# Substitutions in a minibinder against a Dyella transcriptional regulator

Target, a transcriptional regulator from Dyella (possibly one domain of it): MQRRAEDVVGMLKAVGNQNRLLLLCQMLDGKRSVNDLAETLGVAQSVVSQHLSLLRREGLVQGRREGQSIYYRISDERVHALMAALHEVLCKR

Starting binder, 64 residues: ESLEEQFIEALAEAFDFDREVLRRYLRRERRRTENPLEALREIIEVAVAAARTQGRRARRRRSR

Predicted structure:
């Protein structure tokens, strides 16, 4: 994985959105379906899909079809470590 | 440990940031929110600025 300043900026900008942070919180324990994420955030599935698409383009999540659903998981170790370190403060409120 | 310090430590560990640079930028972006998601979002904006600065400082610190 490249460690250029532009790559880090792009990743940080992708994470620096309240809805995307909440999505990452929901995926911390494992993969989540688009339906489950949309219900949790209280928004349309299309909104969740748009945020997940941006995260996927930055290499931060991966999507996989399993049966009738598409599931997403965190795929970047730095982002996973960040969310895990802050879970008690960030994700429990 | 304060919320801000927890965020600074986690970002520094995950992305190899200079903690003092993050603290300096955070003082300029002082905010008063109890919403952890918004607080982290704001600190991430600080980290973007730091990443651009750290690129220059990293050249001075690379001696290997």
């Amino acid at each position: 994985m490249q460690r250029r300043a532009e790559d880090v900026v792009g990743m940080l900008k992708a994470v620096g959105n309240q809805n995307r942070l909440l999505l990452l919180c929901q995926m911390l324990d494992g993969k989540r379906s688009v339906n489950d994420l949309a219900e949790t955030l209280g928004v349309a599935q299309s909104v969740v899909s748009q945020h997940l698409s941006l995260l996927r383009r930055e290499g931060l999540v991966q999507g996989r079809r399993e049966g009738q659903s598409i599931y997403y998981r965190i795929s970047d170790e730095r982002v996973h470590a960040l969310m895990a370190a802050l879970h008690e403060v960030l994700c429990k409120r | 440990e304060s919320l801000e310090e927890q965020f600074i430590e986690a970002l520094a560990e995950a992305f190899d940031f200079d903690r003092e640079v993050l603290r300096r930028y955070l003082r300029r972006e002082r905010r008063r929110t109890e919403n952890p998601l918004e607080a982290l979002r704001e600190i991430i904006e600080v980290a973007v600025a730091a990443a651009r600065t750290q690129g220059r400082r990293a050249r001075r610190r690379r001696s290997r």

The site was mostly helical and hydrophobic. Binder helix 1 lay against target Met11, Leu12, Arg78, Leu82, Leu86 and Val89. Binder helix 3 ran from target Val9 and Lys13, past Leu12, Val15 and loop residue Gly16, to Leu21, Leu86, Val89 and Leu90.

All structures and binding outcomes below were computed, and none was measured. Each variant was built from and compared with the incumbent, the best design up to that point.

## F17H/R41T

F17H/R41T was predicted to be damaging, and the variant could not be placed confidently. Binder Phe17 had rested on target Leu12, while Arg41 only grazed target Gly16 and Gln18. Histidine may have been too polar beside leucine, although the substitutions were not separated.

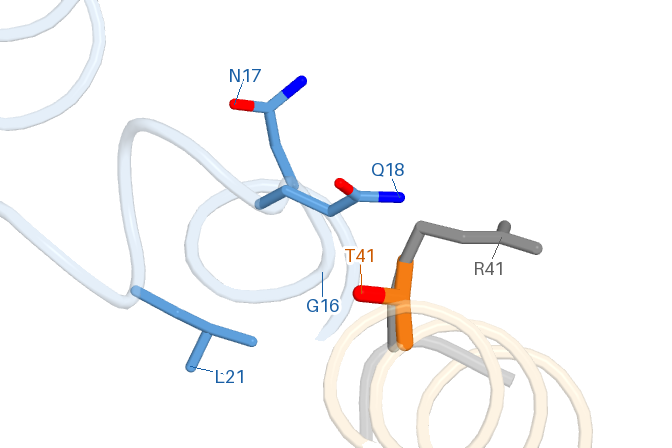
R41T near target Gly16, Asn17, Gln18 and Leu21, with the old side chain gray, the new one orange and target residues blue. The close-ups each come from a single predicted structure, whose polar contacts are dashed; a bond that most other predictions lack is treated as absent in the text.

## Q6N/L11F

Computed binding went down with Q6N/L11F, leaving the pose uncertain. Binder Gln6 had been marginal to the interface, but Leu11 lay against target Leu82, where a rigid aromatic ring may have fitted poorly.

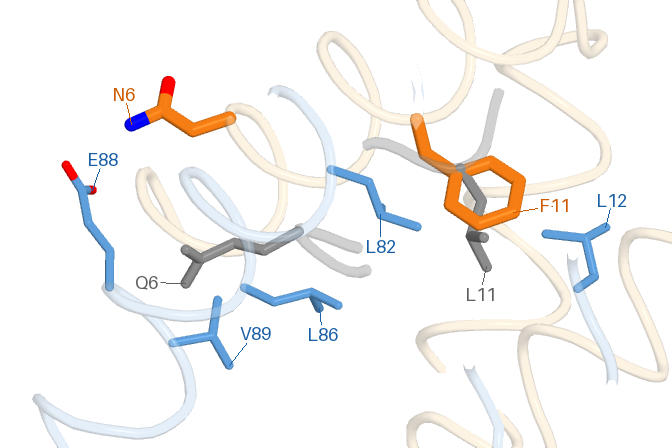
L11F and Q6N with target Leu12, Leu82, Leu86, Glu88 and Val89.

## Q6L/L37K/A47R

Q6L/L37K/A47R also lowered computed binding and gave no reliable pose. Binder Leu37 had contacted target Leu21 and Leu90, and Ala47 had brushed target Leu12. Placing charges beside these leucines was a plausible cost.

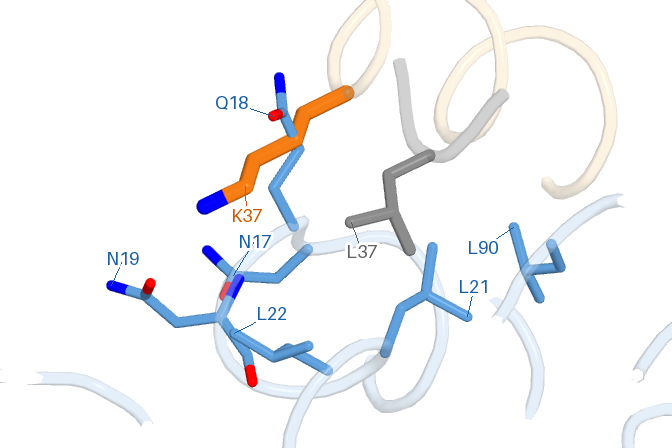
L37K laid onto the earlier pose, near target Gln18, Leu21, Leu22 and Leu90.

## A10I/A51G

A10I/A51G was predicted to be damaging, with no dependable placement. Binder Ala10 had sat against target Leu86, possibly with little room for isoleucine. Glycine at the peripheral position 51 could also have weakened helix 3.

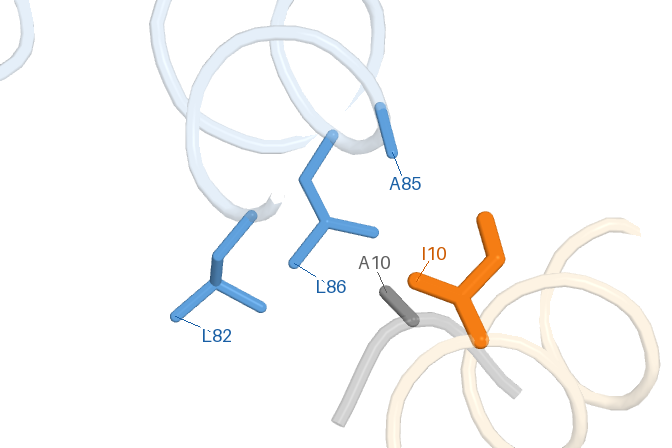
A10I laid onto the earlier pose, beside target Leu82, Ala85 and Leu86.

## R41V/V48I

With R41V/V48I, computed binding went up sharply, and this variant became the incumbent. Binder Val41 settled against target Gly16, Asn17 and Gln18, a stretch that arginine had hardly reached. Ile48 kept target Leu12 and Lys13 but lost Val9. A compact nonpolar side chain probably suited the target loop better than a long charged one, though either substitution could have contributed.

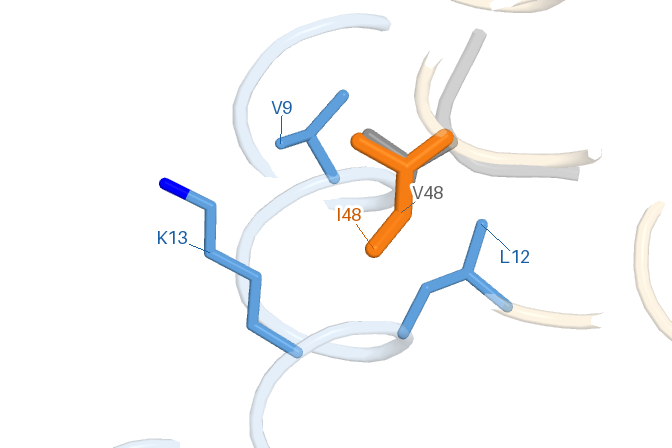
V48I with target Val9, Leu12 and Lys13.

## L3M/N35Y/I44T

L3M/N35Y/I44T sent computed binding steeply down, and the pose became unreliable. Binder Leu3 had contacted target Val89, and loop residue Asn35 had skimmed target Gln18. Ile44 had covered target Leu12, Val15 and Gly16, so the smaller, polar threonine was a likely liability.

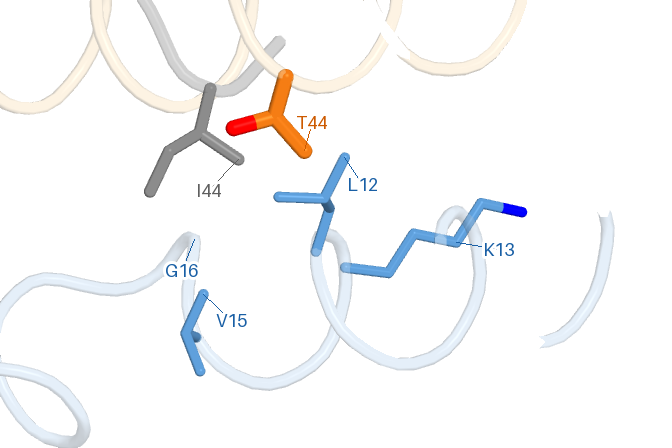
I44T laid onto the earlier pose, with target Leu12, Lys13, Val15 and Gly16.

## P36D/L37Q/I44V

P36D/L37Q/I44V was predicted to be severely damaging and yielded no confident complex. Binder Leu37 had by now engaged target Gln18, Leu21, Leu22 and Leu90, with Pro36 lightly touching target Val89 and Leu90. Polar replacements probably suited this patch poorly, while valine shortened the side chain at 44.

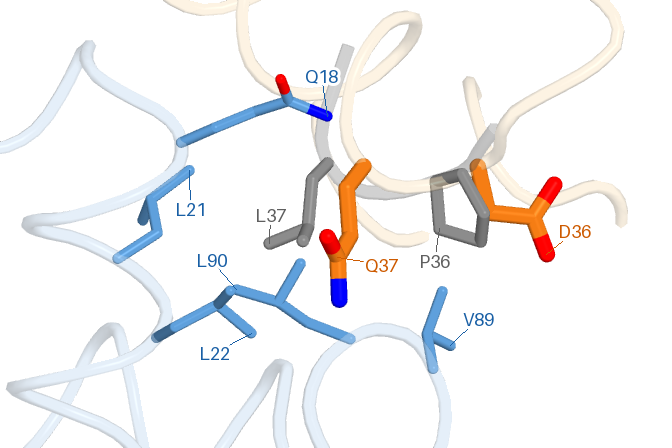
L37Q and P36D with target Gln18, Leu21, Leu22, Val89 and Leu90.

## F15R/L37Y/L40A

Computed binding fell sharply for F15R/L37Y/L40A, and no pose was credible. Binder Phe15 had met target Met11, Leu12 and Arg78, so arginine there risked both lost packing and charge repulsion. Tyrosine may have crowded the target leucines around position 37. Binder Leu40, now shortened, had contacted target Leu21, Leu86 and Leu90.

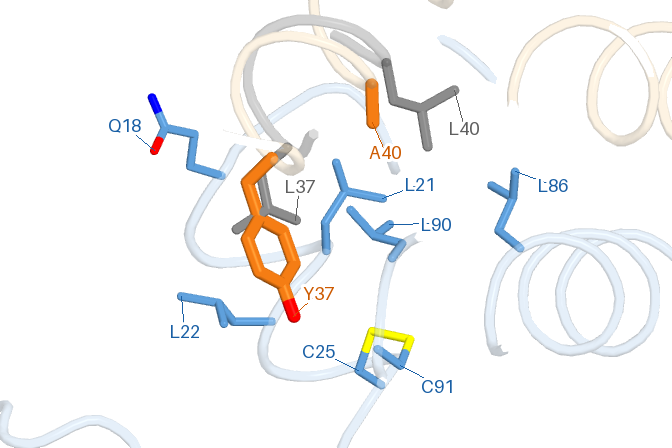
L37Y and L40A with target residues including Leu21, Leu22, Leu86 and Leu90.

## F7Y/A10F/F15L

F7Y/A10F/F15L was predicted to be highly damaging, with the binder's position unresolved. Binder Phe7 and Ala10 had both contacted target Leu86. Added bulk at 10 or loss of the ring at 15 could have disturbed how helix 1 sat on the target.

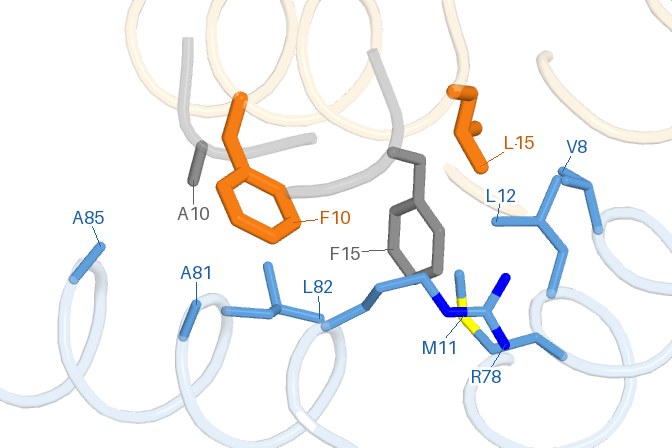
F15L and A10F with target residues including Met11, Leu12, Arg78, Leu82 and Ala85.

## E29M/L40A/R64Q

E29M/L40A/R64Q was predicted to be advantageous and was carried forward. Binder positions 29 and 64 made no lasting target contact before or after. Ala40 retained only target Leu90, but binder Phe15 gained target Val8 and Leu82, and Ile44 gained target Leu21. The smaller residue may have let the helices settle closer. L40A was therefore unlikely to explain the earlier F15R/L37Y/L40A result alone.

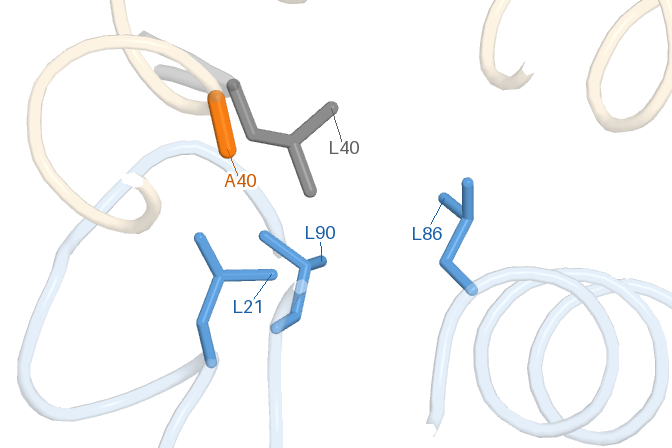
L40A with target Leu21, Leu86 and Leu90.

## F7Y/F17L/V21I

Computed binding went up with F7Y/F17L/V21I, which replaced the incumbent. Binder Tyr7 kept target Leu86 and exchanged Leu90 for Val89. Leu17 only grazed target Val8, whereas phenylalanine had contacted Val8 and Leu12, and binder position 21 stayed off the interface. Binder Ala47 gained target Leu12, while Ala14 lost target Arg78 and Ile48 lost a regained contact with target Val9. These mixed shifts did not explain the gain, but it pointed to A10F or F15L as the earlier problem in F7Y/A10F/F15L.

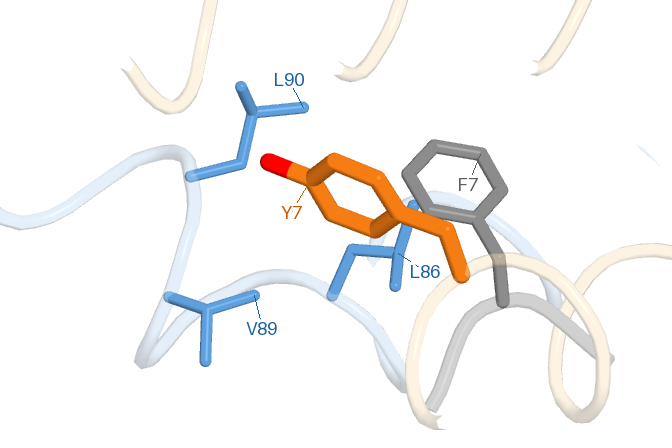
F7Y with target Leu86, Val89 and Leu90.

## A14L/L37A

A14L/L37A drove computed binding far down. Binder Ala37 kept target Gln18 but lost Leu21, Leu22 and Leu90. Leu14 added target Ala81 to its Leu82 contact, and Ile48 recovered target Val9, yet binder Leu3, Ala10 and Leu11 lost their target partners. Bulk at 14 may have lifted helix 1 while truncation at 37 uncovered the leucine patch.

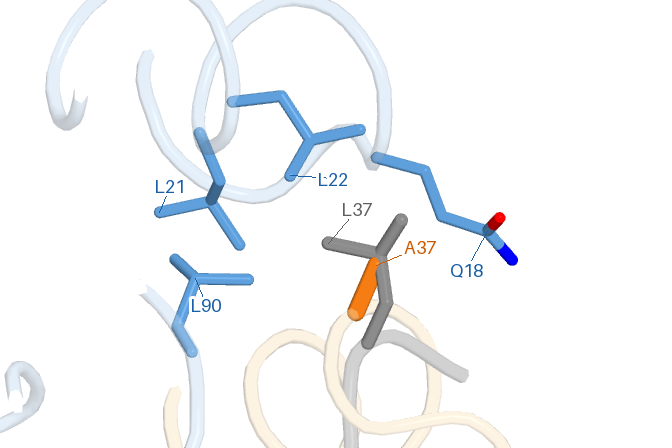
L37A with target Gln18, Leu21, Leu22 and Leu90.

## E4P/E34D/I43L

E4P/E34D/I43L was predicted to be tolerated, with computed binding about level, and the incumbent was retained. None of these binder positions touched the target consistently before or after, which fitted the neutral result.

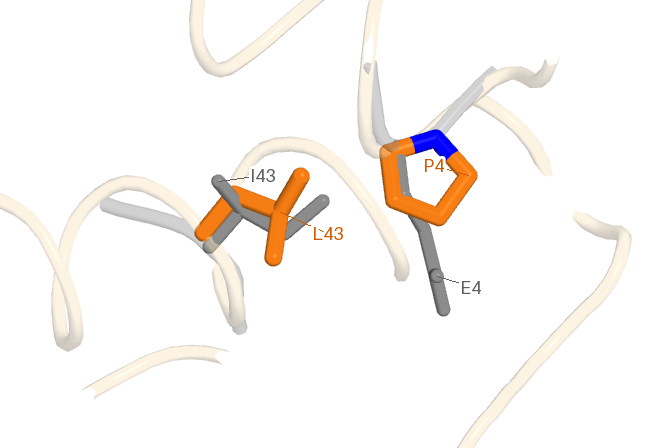
E4P and I43L, with no target residue near enough to be drawn.

## I44W/A47M

I44W/A47M was predicted to be strongly damaging and gave no trustworthy pose. Binder Ile44 had fitted against target Leu12, Val15, Gly16 and Leu21, with Ala47 also on target Leu12. Enlarging both probably overfilled this close approach.

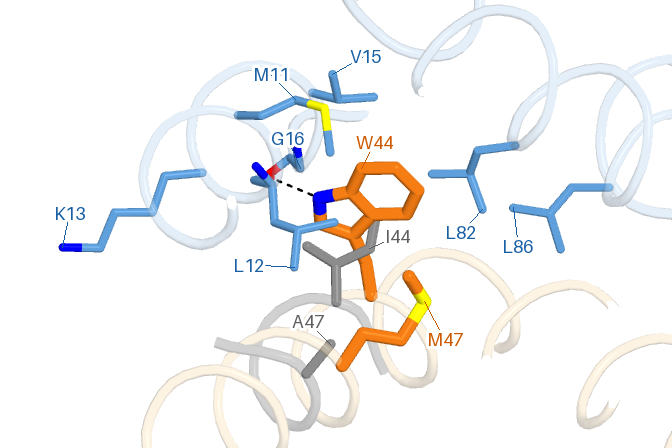
I44W and A47M with target residues including Leu12, Val15 and Gly16.

## L11M/F15D/P36G

Computed binding dropped heavily with L11M/F15D/P36G, and the placement was uncertain. Binder Phe15 had spanned target Val8, Met11, Leu12 and Arg78. Aspartate could in principle pair with that arginine, but could not replace the ring's nonpolar surface. The changes to binder Leu11, on target Leu82, and the marginal Pro36 may have added to the loss.

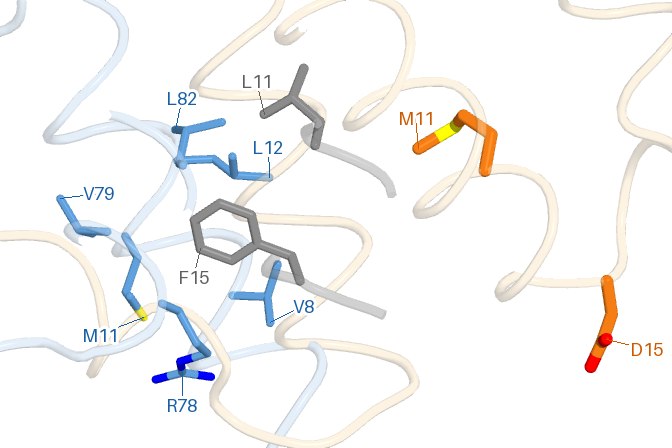
F15D and L11M laid onto the earlier pose, with target Val8, Met11, Leu12, Arg78 and Leu82.

## T33S/A39L/A58E

T33S/A39L/A58E raised computed binding and became the incumbent. None of these binder positions held a steady target contact in either design, and binder Tyr7 lost target Val89. The contacts did not account for the gain, which may have arisen within the binder's own fold.

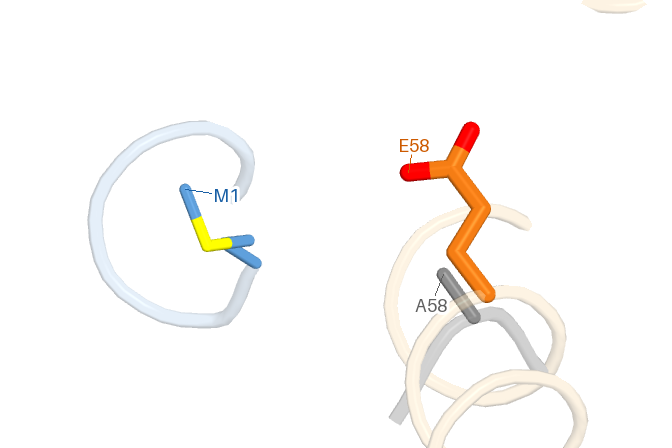
A58E with target Met1.

## F15A/I44R/R59K

F15A/I44R/R59K was predicted to be very damaging, and no pose could be assigned with confidence. Binder Phe15 and Ile44 had flanked target Leu12. Removing the ring and putting a charge at 44 probably dismantled this hydrophobic center, whereas binder Arg59 had lain outside the interface.

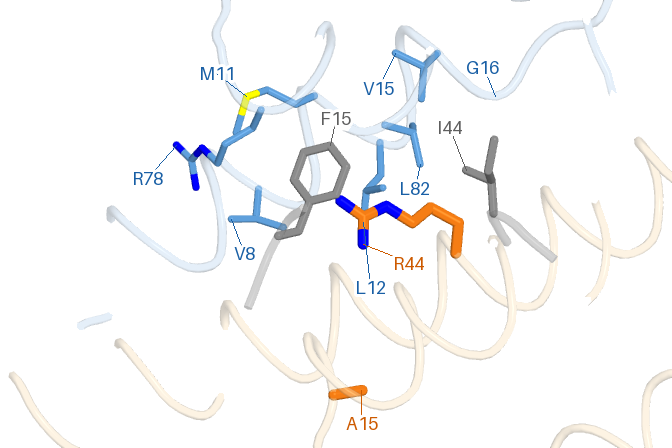
I44R and F15A laid onto the earlier pose, with target residues including Met11, Leu12, Val15 and Leu82.

## Q6K/L37E/I48L

Computed binding went down with Q6K/L37E/I48L. Binder Lys6 reached target Val89 and Leu48 added target Val9, but Glu37 lost target Leu21 and Leu22, keeping Gln18 and Leu90. Weaker hydrophobic cover at 37 apparently outweighed the additions.

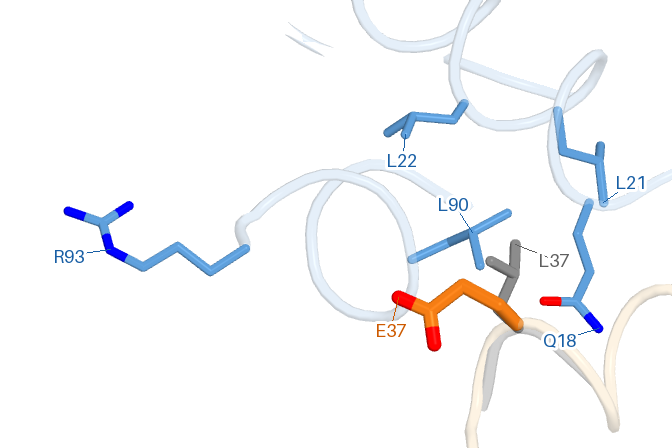
L37E with target Gln18, Leu21, Leu22, Leu90 and Arg93.

## L11E/E38R/A47N

L11E/E38R/A47N was predicted to be severely damaging, with no reliable pose. Binder Leu11 and Ala47 had contacted target Leu82 and Leu12, respectively, while Glu38 merely brushed target Gln18. Burying charged or polar groups against those leucines was the likeliest cost.

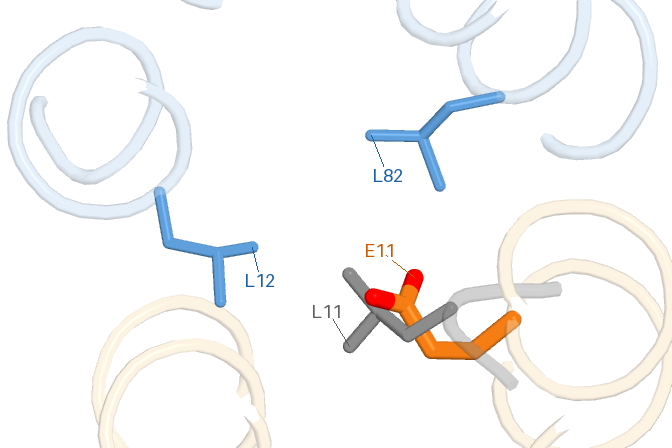
L11E laid onto the earlier pose, with target Leu12 and Leu82.

## Final design

The best design was the T33S/A39L/A58E variant, which also carried R41V/V48I, E29M/L40A/R64Q and F7Y/F17L/V21I. Its computed binding was far above that of the starting binder, and its interface was predicted with confidence.

Final sequence: ESLEEQYIEALAEAFDLDREILRRYLRRMRRRSENPLELAVEIIEVAIAAARTQGRRERRRRSQ

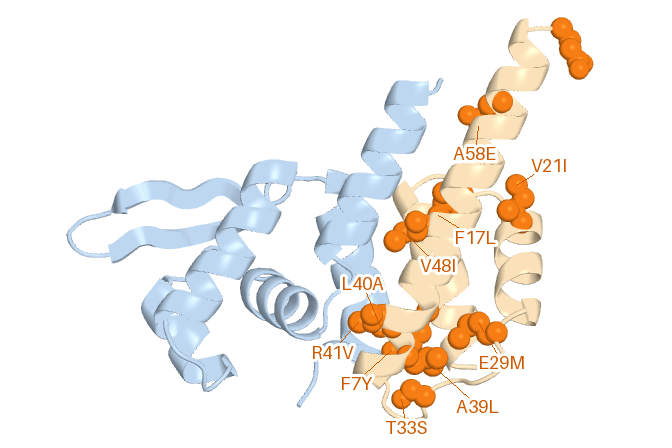
The final complex, with the target pale blue, the binder pale orange and side chains that differ from the start as orange spheres.

## What the predictions favored

The predictions favored closely fitted hydrophobic side chains on binder helices 1 and 3. Phe15 covered target Val8, Met11, Leu12, Arg78 and Leu82. Ile44 covered target Leu12, Val15, Gly16 and Leu21, and Leu37 covered target Gln18, Leu21, Leu22 and Leu90. Every variant that replaced one of these binder residues lost computed binding, although each also carried other substitutions.

Around them, the favored binder had Val41 against the target's Gly16 to Gln18 stretch, Ile48 on target Leu12 and Lys13, Leu11 on target Leu82, an aromatic residue at 7 on target Leu86, and Leu3 on target Val89. Alanine suited binder positions 10, 14, 40 and 47, where the helices probably approached the target closely. The predictions argued against adding bulk at 10, 14 and 47, changing the size or shape of 15, 37 and 44, and placing charged or strongly polar groups against the target's leucines.